Client: What chemical problem does this site on the type I restriction enzyme R protein N-terminal domain-containing protein from Bacteroidota pose?

Consultant: It mixes nonpolar and charged side chains across strands, helices and loops. A binder must cover the oily parts while satisfying nearby polar groups. All structures and outcomes here are computed, not measured.

Client: The target sequence is: MQKLNFPQYQFDVKRDDDRLFILDQVRKKWVSLTPEEWVRQHTIAFLVMERKFPAGLIGIEKAVKINQMNKRFDVVCYNQDTNPVLLVECKAPEVEITQTVLDQALRYNSQLQVNYLLLTNGITHVIAFVDYKNKKLEYLDNIPSFDTIKG

The starting 64-residue minibinder is: MTFRFTVEMSGDADTVTREHFRRAAERQLRILRRQLARADSEEERREVRRFIRKLRKLMRIFLR

The two are predicted to dock like this:
Amino acid sequence: MQKLNFPQYQFDVKRDDDRLFILDQVRKKWVSLTPEEWVRQHTIAFLVMERKFPAGLIGIEKAVKINQMNKRFDVVCYNQDTNPVLLVECKAPEVEITQTVLDQALRYNSQLQVNYLLLTNGITHVIAFVDYKNKKLEYLDNIPSFDTIKG
Amino acid sequence: MTFRFTVEMSGDADTVTREHFRRAAERQLRILRRQLARADSEEERREVRRFIRKLRKLMRIFLR
Repeated sequence: MQKLNFPQYQFDVKRDDDRLFILDQVRKKWVSLTPEEWVRQHTIAFLVMERKFPAGLIGIEKAVKINQMNKRFDVVCYNQDTNPVLLVECKAPEVEITQTVLDQALRYNSQLQVNYLLLTNGITHVIAFVDYKNKKLEYLDNIPSFDTIKG
Repeated sequence: MTFRFTVEMSGDADTVTREHFRRAAERQLRILRRQLARADSEEERREVRRFIRKLRKLMRIFLR
């Protein structure tokens, strides 16, 4: 798999015929290992290992799709009160992060009003704080720790 | 020291327009370049250069 702009992590990977699978520790199952899934698993590992997000408070795609007609986000992180505090959109490394991706994330978030957004293709990371009260978006260096973001 | 770059959002759509991003980014880049020229220490110069690189990366993403 492609080297990403993340720390190296140990993943469980297995081959079945010509297909690769990766063990998703959040969903507790083997999932198809695609370039986008490689990014998603690294992003989850980063949040847990480097930013101390509890794995049990991370939701992946399946939980987001149940709520509304429009696609939500690939990964959602919650605080201990089960409120979403970080929304994540993962793309394959060959997919560029663009204004269109950010605009779509902001439109979805208009109803949720979650303050932190992460857009990543594993190489480029865009981290934003959205201040809906003052109608401002602030671009950040890094995702804050869970202790900071949980409120 | 942290990188902070703020842009106004559209009131109706809760989005960032290209023009608002461009104006804020160009203004912030001028501020950072001035800060670099007036910096008192190598530590401050290194941080300001890092912020300029970060801002230029965002401009390549959002203004191309």

How do they meet?

Consultant: The binder's first strand pairs with the target backbone at L137 and Y139, and both binder helices contribute side chains around Y139. Each variant is compared with the parent, the best design so far.

Client: Is predicted binding preserved with T2S in the binder?

Consultant: Yes, essentially preserved. Neither threonine nor serine at this loop position touches the target steadily, so the lost methyl group probably matters little. The parent stays.

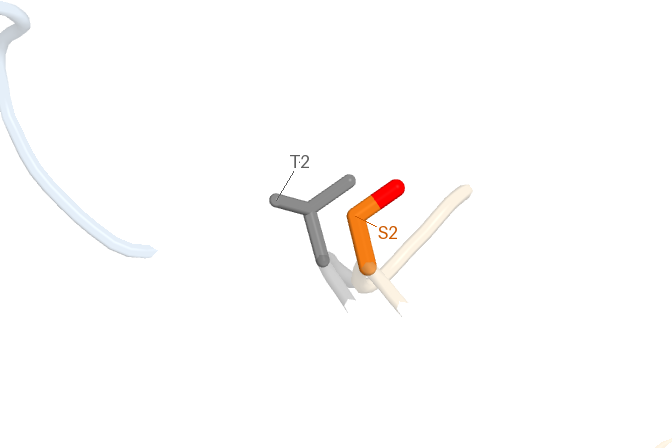
T2S, with no target residue near enough to draw; close-ups show old side chains gray, new ones orange and target residues blue. In every panel, a dashed line is a polar contact in that particular model; the discussion ignores those that don't recur across predictions.

Client: Is the I61Y variant expected to bind more tightly?

Consultant: No, predicted binding is weaker. In the second helix, isoleucine grazes the target's I97, T124 and V126. Tyrosine rests against T124 and hydrogen-bonds to it, but may be too bulky or polar here. We keep isoleucine.

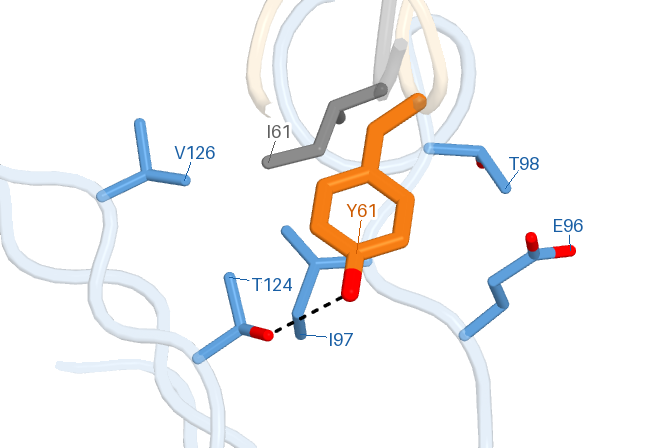
I61Y beside target I97, T124 and V126.

Client: Is F3L predicted to be better, worse or the same?

Consultant: Worse. The loop phenylalanine lies against target Y139 and D141. Leucine keeps D141 and adds a backbone hydrogen bond to it, but loses Y139, suggesting that the aromatic contact matters more. F3 stays.

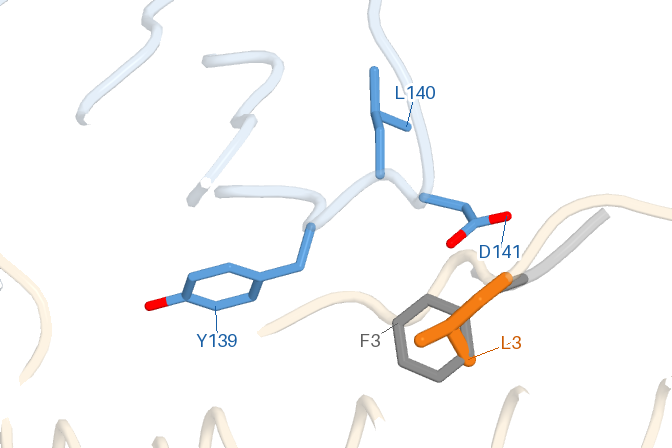
F3L with target Y139, L140 and D141.

Client: Would F62R make a stronger or weaker binder?

Consultant: Weaker, by prediction. From the second helix, phenylalanine covers target T98, Q99, L102, V126 and Y139. Arginine trades that patch for a salt bridge with target D103, apparently poor compensation for the lost nonpolar burial. We keep F62.

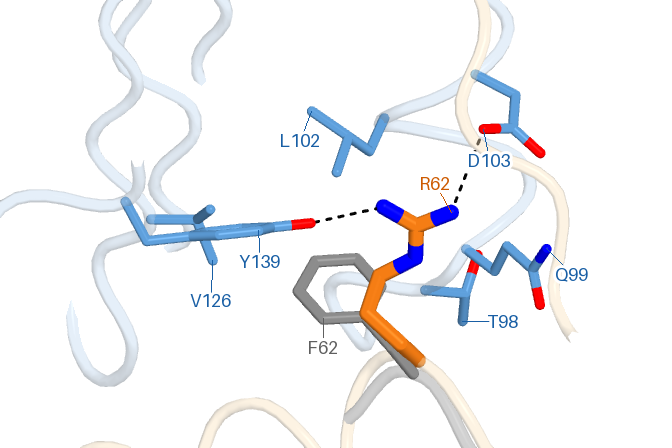
F62R among target L102, D103, V126 and Y139.

Client: Will I61K let the binder engage more strongly?

Consultant: No, far less strongly in the model. Lysine only brushes target I97, Q99 and T124, with no salt bridge for its charge. Taken with tyrosine, this suggests a preference for a compact nonpolar side chain, so I61 remains.

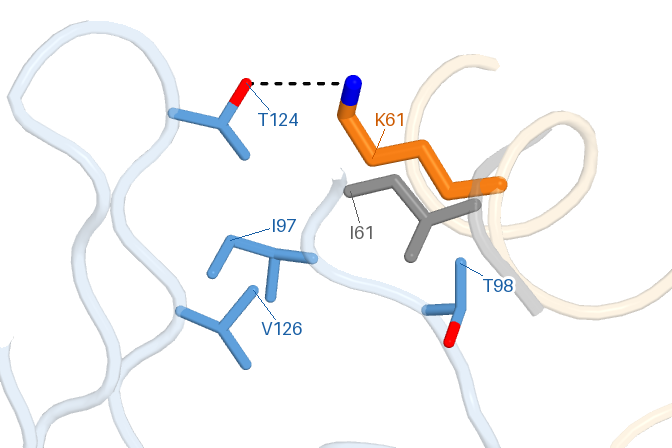
I61K near target I97, T124 and V126.

Client: Does binding hold up with D14S?

Consultant: It is predicted to improve. The loop aspartate touches target Y132, hydrogen-bonds to S110 and forms a salt bridge with K135, whereas serine merely skims L106, R107 and S110. However, binder M9 now reaches target L106, binder A13 meets K135, and binder I61 meets T98. Perhaps the smaller, neutral residue lets the loop settle better. This variant becomes the parent.

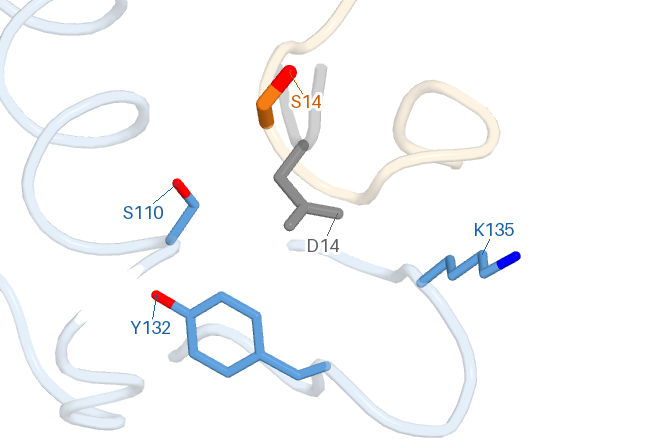
D14S with target S110, Y132 and K135.

Client: Do F5H, V7G and A13V together tighten binding?

Consultant: No, predicted binding is far weaker, and the binder cannot be placed reliably. In the parent, F5 and V7 pair with the target strand and touch its Y139, while the loop's A13 meets its K135. Glycine could loosen the strand, but no replacement can be blamed individually. All are dropped.

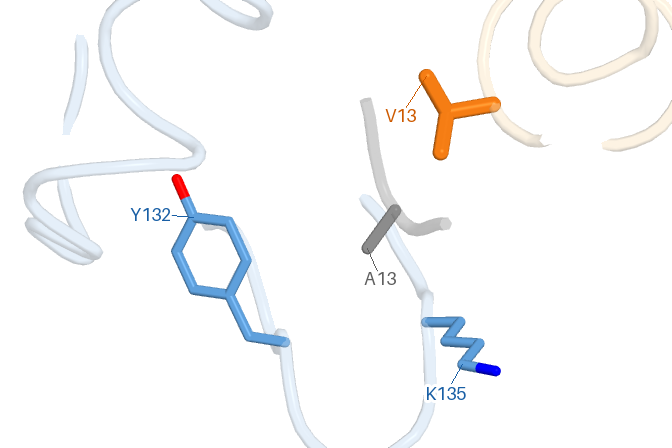
A13V laid onto the parent's pose, near target Y132 and K135.

Client: How does M9L compare with the parent?

Consultant: It is predicted to be worse. The loop methionine contacts target L106, V130, K135, K136 and L137. Leucine retains the backbone hydrogen bond to K135 but loses L106 and V130, probably because it is shorter and branched. M9 stays.

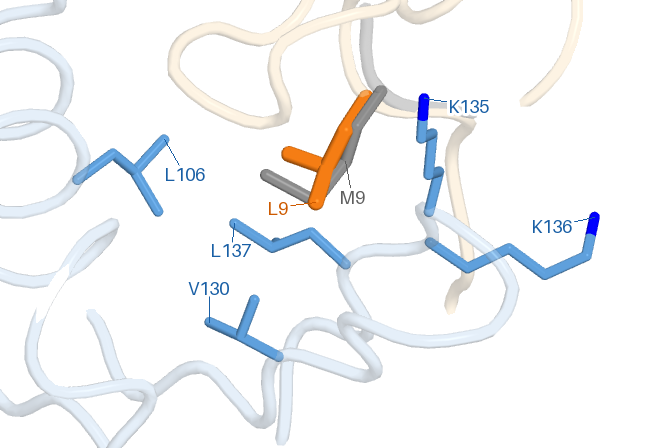
M9L among target L106, V130, K135 and L137.

Client: Would you call the T15E variant stronger or weaker?

Consultant: Neither; predicted binding is comparable. The loop threonine just grazes target D103 and L106, and glutamate only L106, so little changes at the interface. The parent is unchanged.

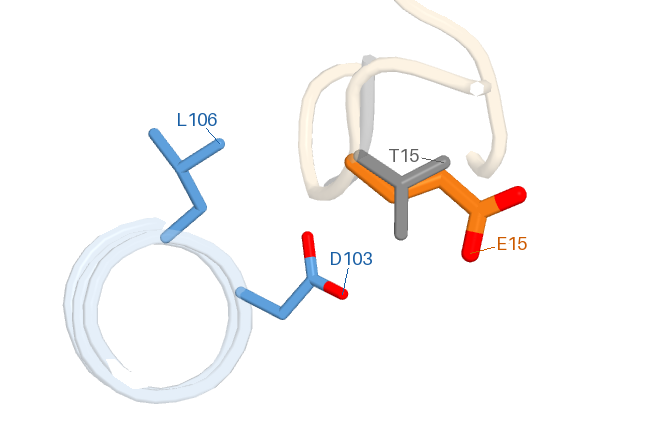
T15E near target D103 and L106.

Client: Will F21W strengthen the interaction?

Consultant: No, it is expected to weaken it. From the first helix, both rings touch target Y139, and tryptophan adds a hydrogen bond to it. Yet binder A13 loses target K135, so the larger ring may disturb the fit elsewhere. We keep F21.

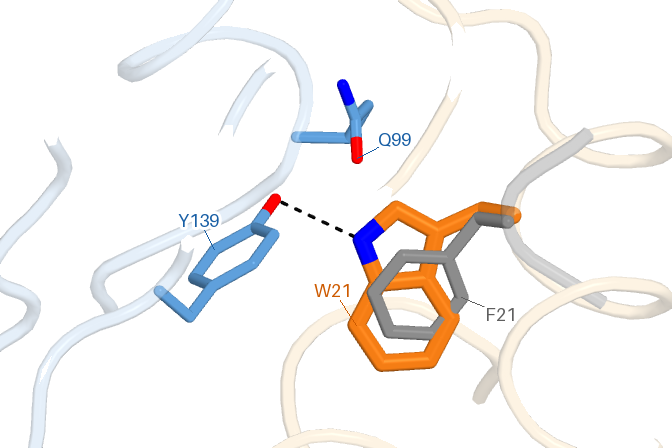
F21W with target Q99 and Y139.

Client: Is binding preserved in the M9F variant?

Consultant: No, it is greatly reduced in the prediction. Phenylalanine retains target V130, K135 and K136 but loses L106 and L137. Binder V7 also loses target Y139, and binder V16 loses L137. Like leucine, the rigid ring seems unable to match methionine's flexible reach, so M9 remains.

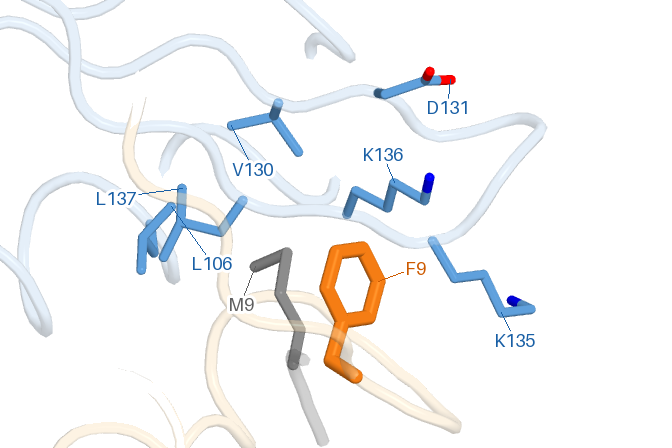
M9F among target L106, V130, K135 and L137.

Client: Does the F5Y variant bind more tightly?

Consultant: No, modelled binding is far weaker. Both strand residues touch target Y139 and hydrogen-bond with its backbone, so the contacts don't explain this. The added hydroxyl may be poorly accommodated. Tyrosine is dropped.

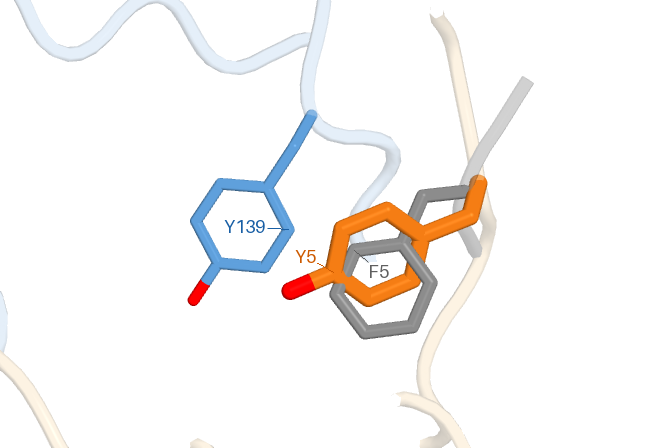
F5Y beside target Y139.

Client: Is the combination of F5M, T15R and I31E better, worse or the same?

Consultant: Better, by prediction. M5 keeps phenylalanine's contacts with target Y139, R15 only brushes target D103 and L106, and first-helix position 31 has no steady contact before or after. Binder F3 and R4 gain target L140, and F3 adds a backbone hydrogen bond with D141. The strand may sit more snugly, but no single replacement earns the credit. All three enter the parent.

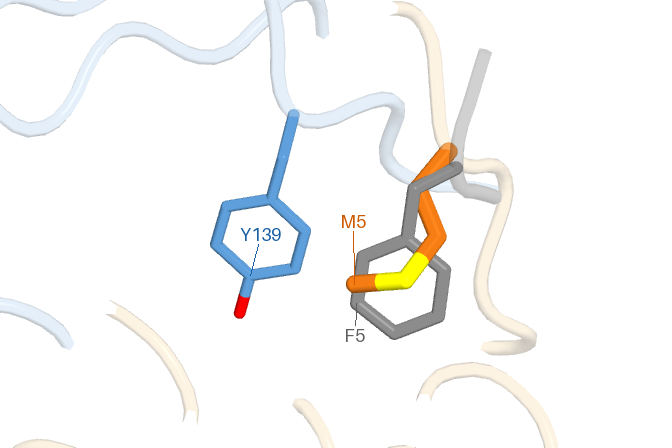
F5M beside target Y139.

Client: Would M9E, G11D and R50H together give a stronger or weaker binder?

Consultant: Far weaker, the prediction says, with no trustworthy binding position. In the parent, M9 lies among nonpolar target residues, the loop's G11 backbone hydrogen-bonds to target K135, and second-helix R50 forms a salt bridge with target D141. All are put at risk, and the effects can't be separated. The parent stands.

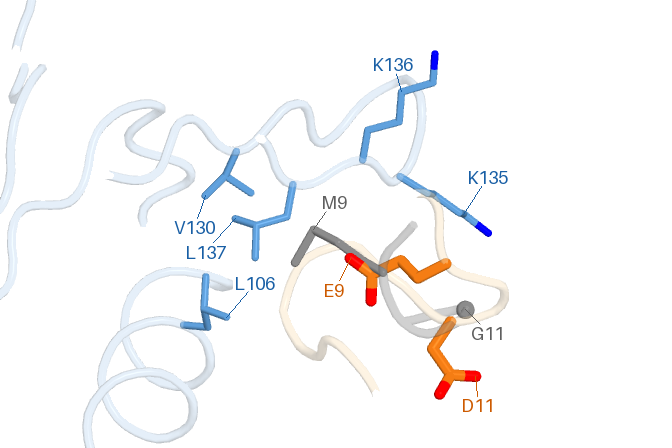
M9E and G11D near target L106, V130, K135 and L137.

Client: Will L58F let the binder engage more strongly?

Consultant: No, far less strongly as modelled, and its placement becomes uncertain. Leucine in the second helix fits against target V126 and Y139, where a larger ring plausibly lacks room. L58 stays.

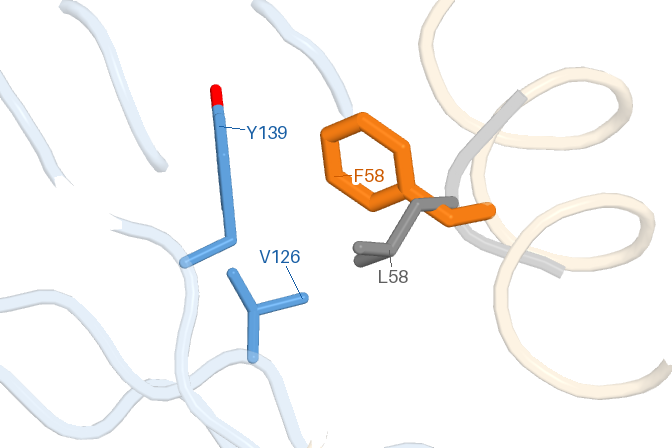
L58F laid onto the parent's pose, beside target V126 and Y139.

Client: Does K54V preserve binding?

Consultant: It preserves and improves predicted binding. This second-helix lysine hydrogen-bonds to the backbone of target H125, whereas valine rests against target D141. Binder F3 gains a hydrogen bond to D141, though binder R64 loses its salt bridge with target E96. A compact side chain may fit better than a long, charged one. This is the new parent.

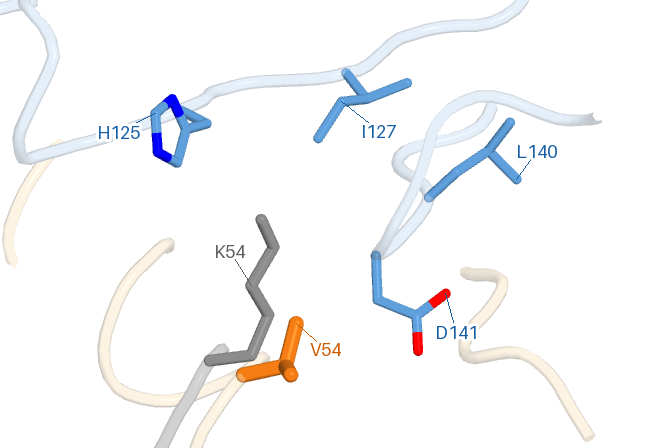
K54V among target H125, I127, L140 and D141.

Client: Is binding any tighter with R15E?

Consultant: No, predicted binding is essentially unchanged. Arginine skims target D103 and L106, and glutamate only L106. Binder T6 and G11 lose hydrogen bonds to target E138 and K135 without evident cost. Charge seems unimportant at this position, and R15 stays.

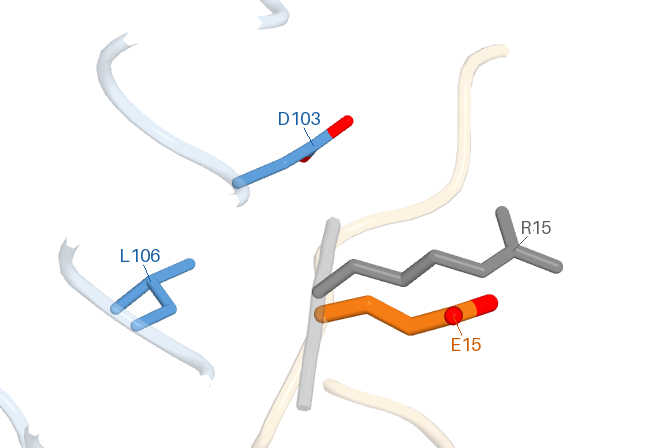
R15E near target D103 and L106.

Client: In this parent, is F3L better, worse or the same?

Consultant: Worse in the prediction. Leucine keeps its contact and hydrogen bond with target D141 but gives up Y139 and L140. Gains elsewhere, including binder L58 against target V126, apparently don't make up for the ring. We keep F3.

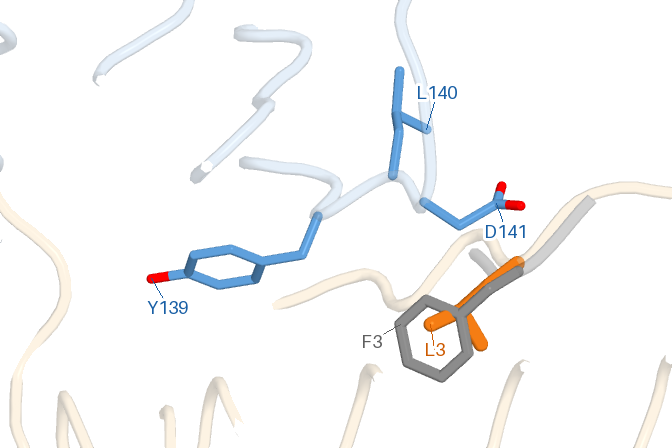
F3L with target Y139, L140 and D141.

Client: Would F3P make the binder stronger or weaker?

Consultant: Far weaker, as computed. Proline retains none of phenylalanine's steady contacts, and binder V54 loses target D141 too. With neither an aromatic ring nor a backbone NH, proline probably can't hold this end of the binder in place. F3 remains.

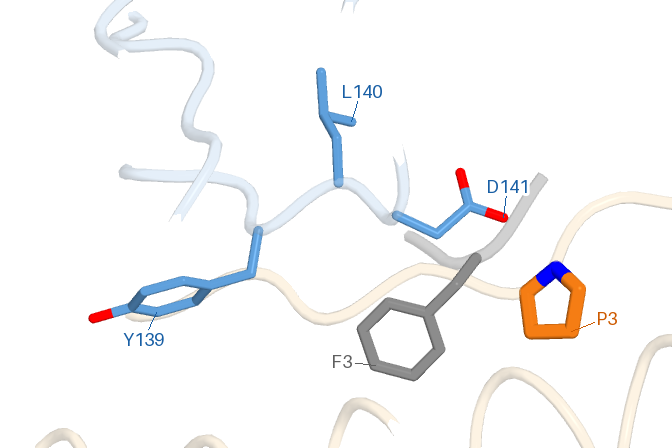
F3P with target Y139, L140 and D141.

Client: Which design is best overall?

Consultant: The one carrying F5M, D14S, T15R, I31E and K54V. It is predicted to bind far better than the start, with a confidently modelled interface.

Its sequence is: MTFRMTVEMSGDASRVTREHFRRAAERQLRELRRQLARADSEEERREVRRFIRVLRKLMRIFLR

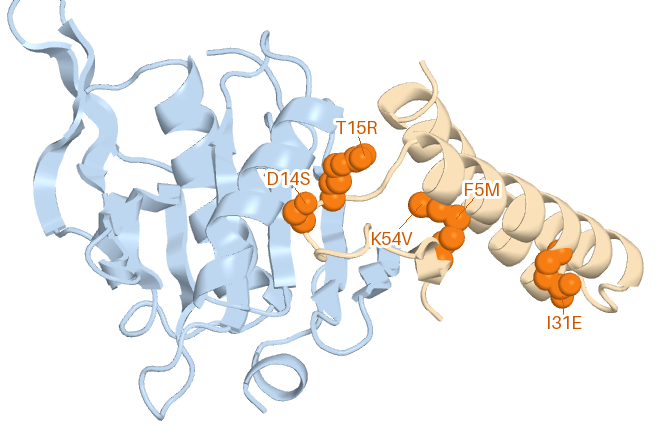
The final complex, with the target pale blue, the binder pale orange and side chains differing from the start as orange spheres.

Client: So what does this target want from a binder?

Consultant: The predictions favor a strand paired with the target backbone at K135, L137 and Y139, and close-fitting nonpolar side chains around target Y139. On the binder, that means phenylalanine at 3, 21 and 62, leucine at 58, valine at 7, and methionine or phenylalanine at 5. Flexible M9 reaches target L106 and V130, and compact I61 suits the edge by target T98.

Binder R4 and R50 supply salt bridges to target E138 and D141, although neither is tested alone. Small, uncharged residues are favored at binder positions 14 and 54, while 2 and 15 tolerate the replacements tried.

The predictions argue against larger rings at binder positions 5 and 21, any aromatic tried at 9, 58 or 61, positive charge at 61 or 62, leucine at 3 or 9, and proline at 3. Here, an added hydrogen bond or salt bridge seems a poor trade for a good nonpolar fit.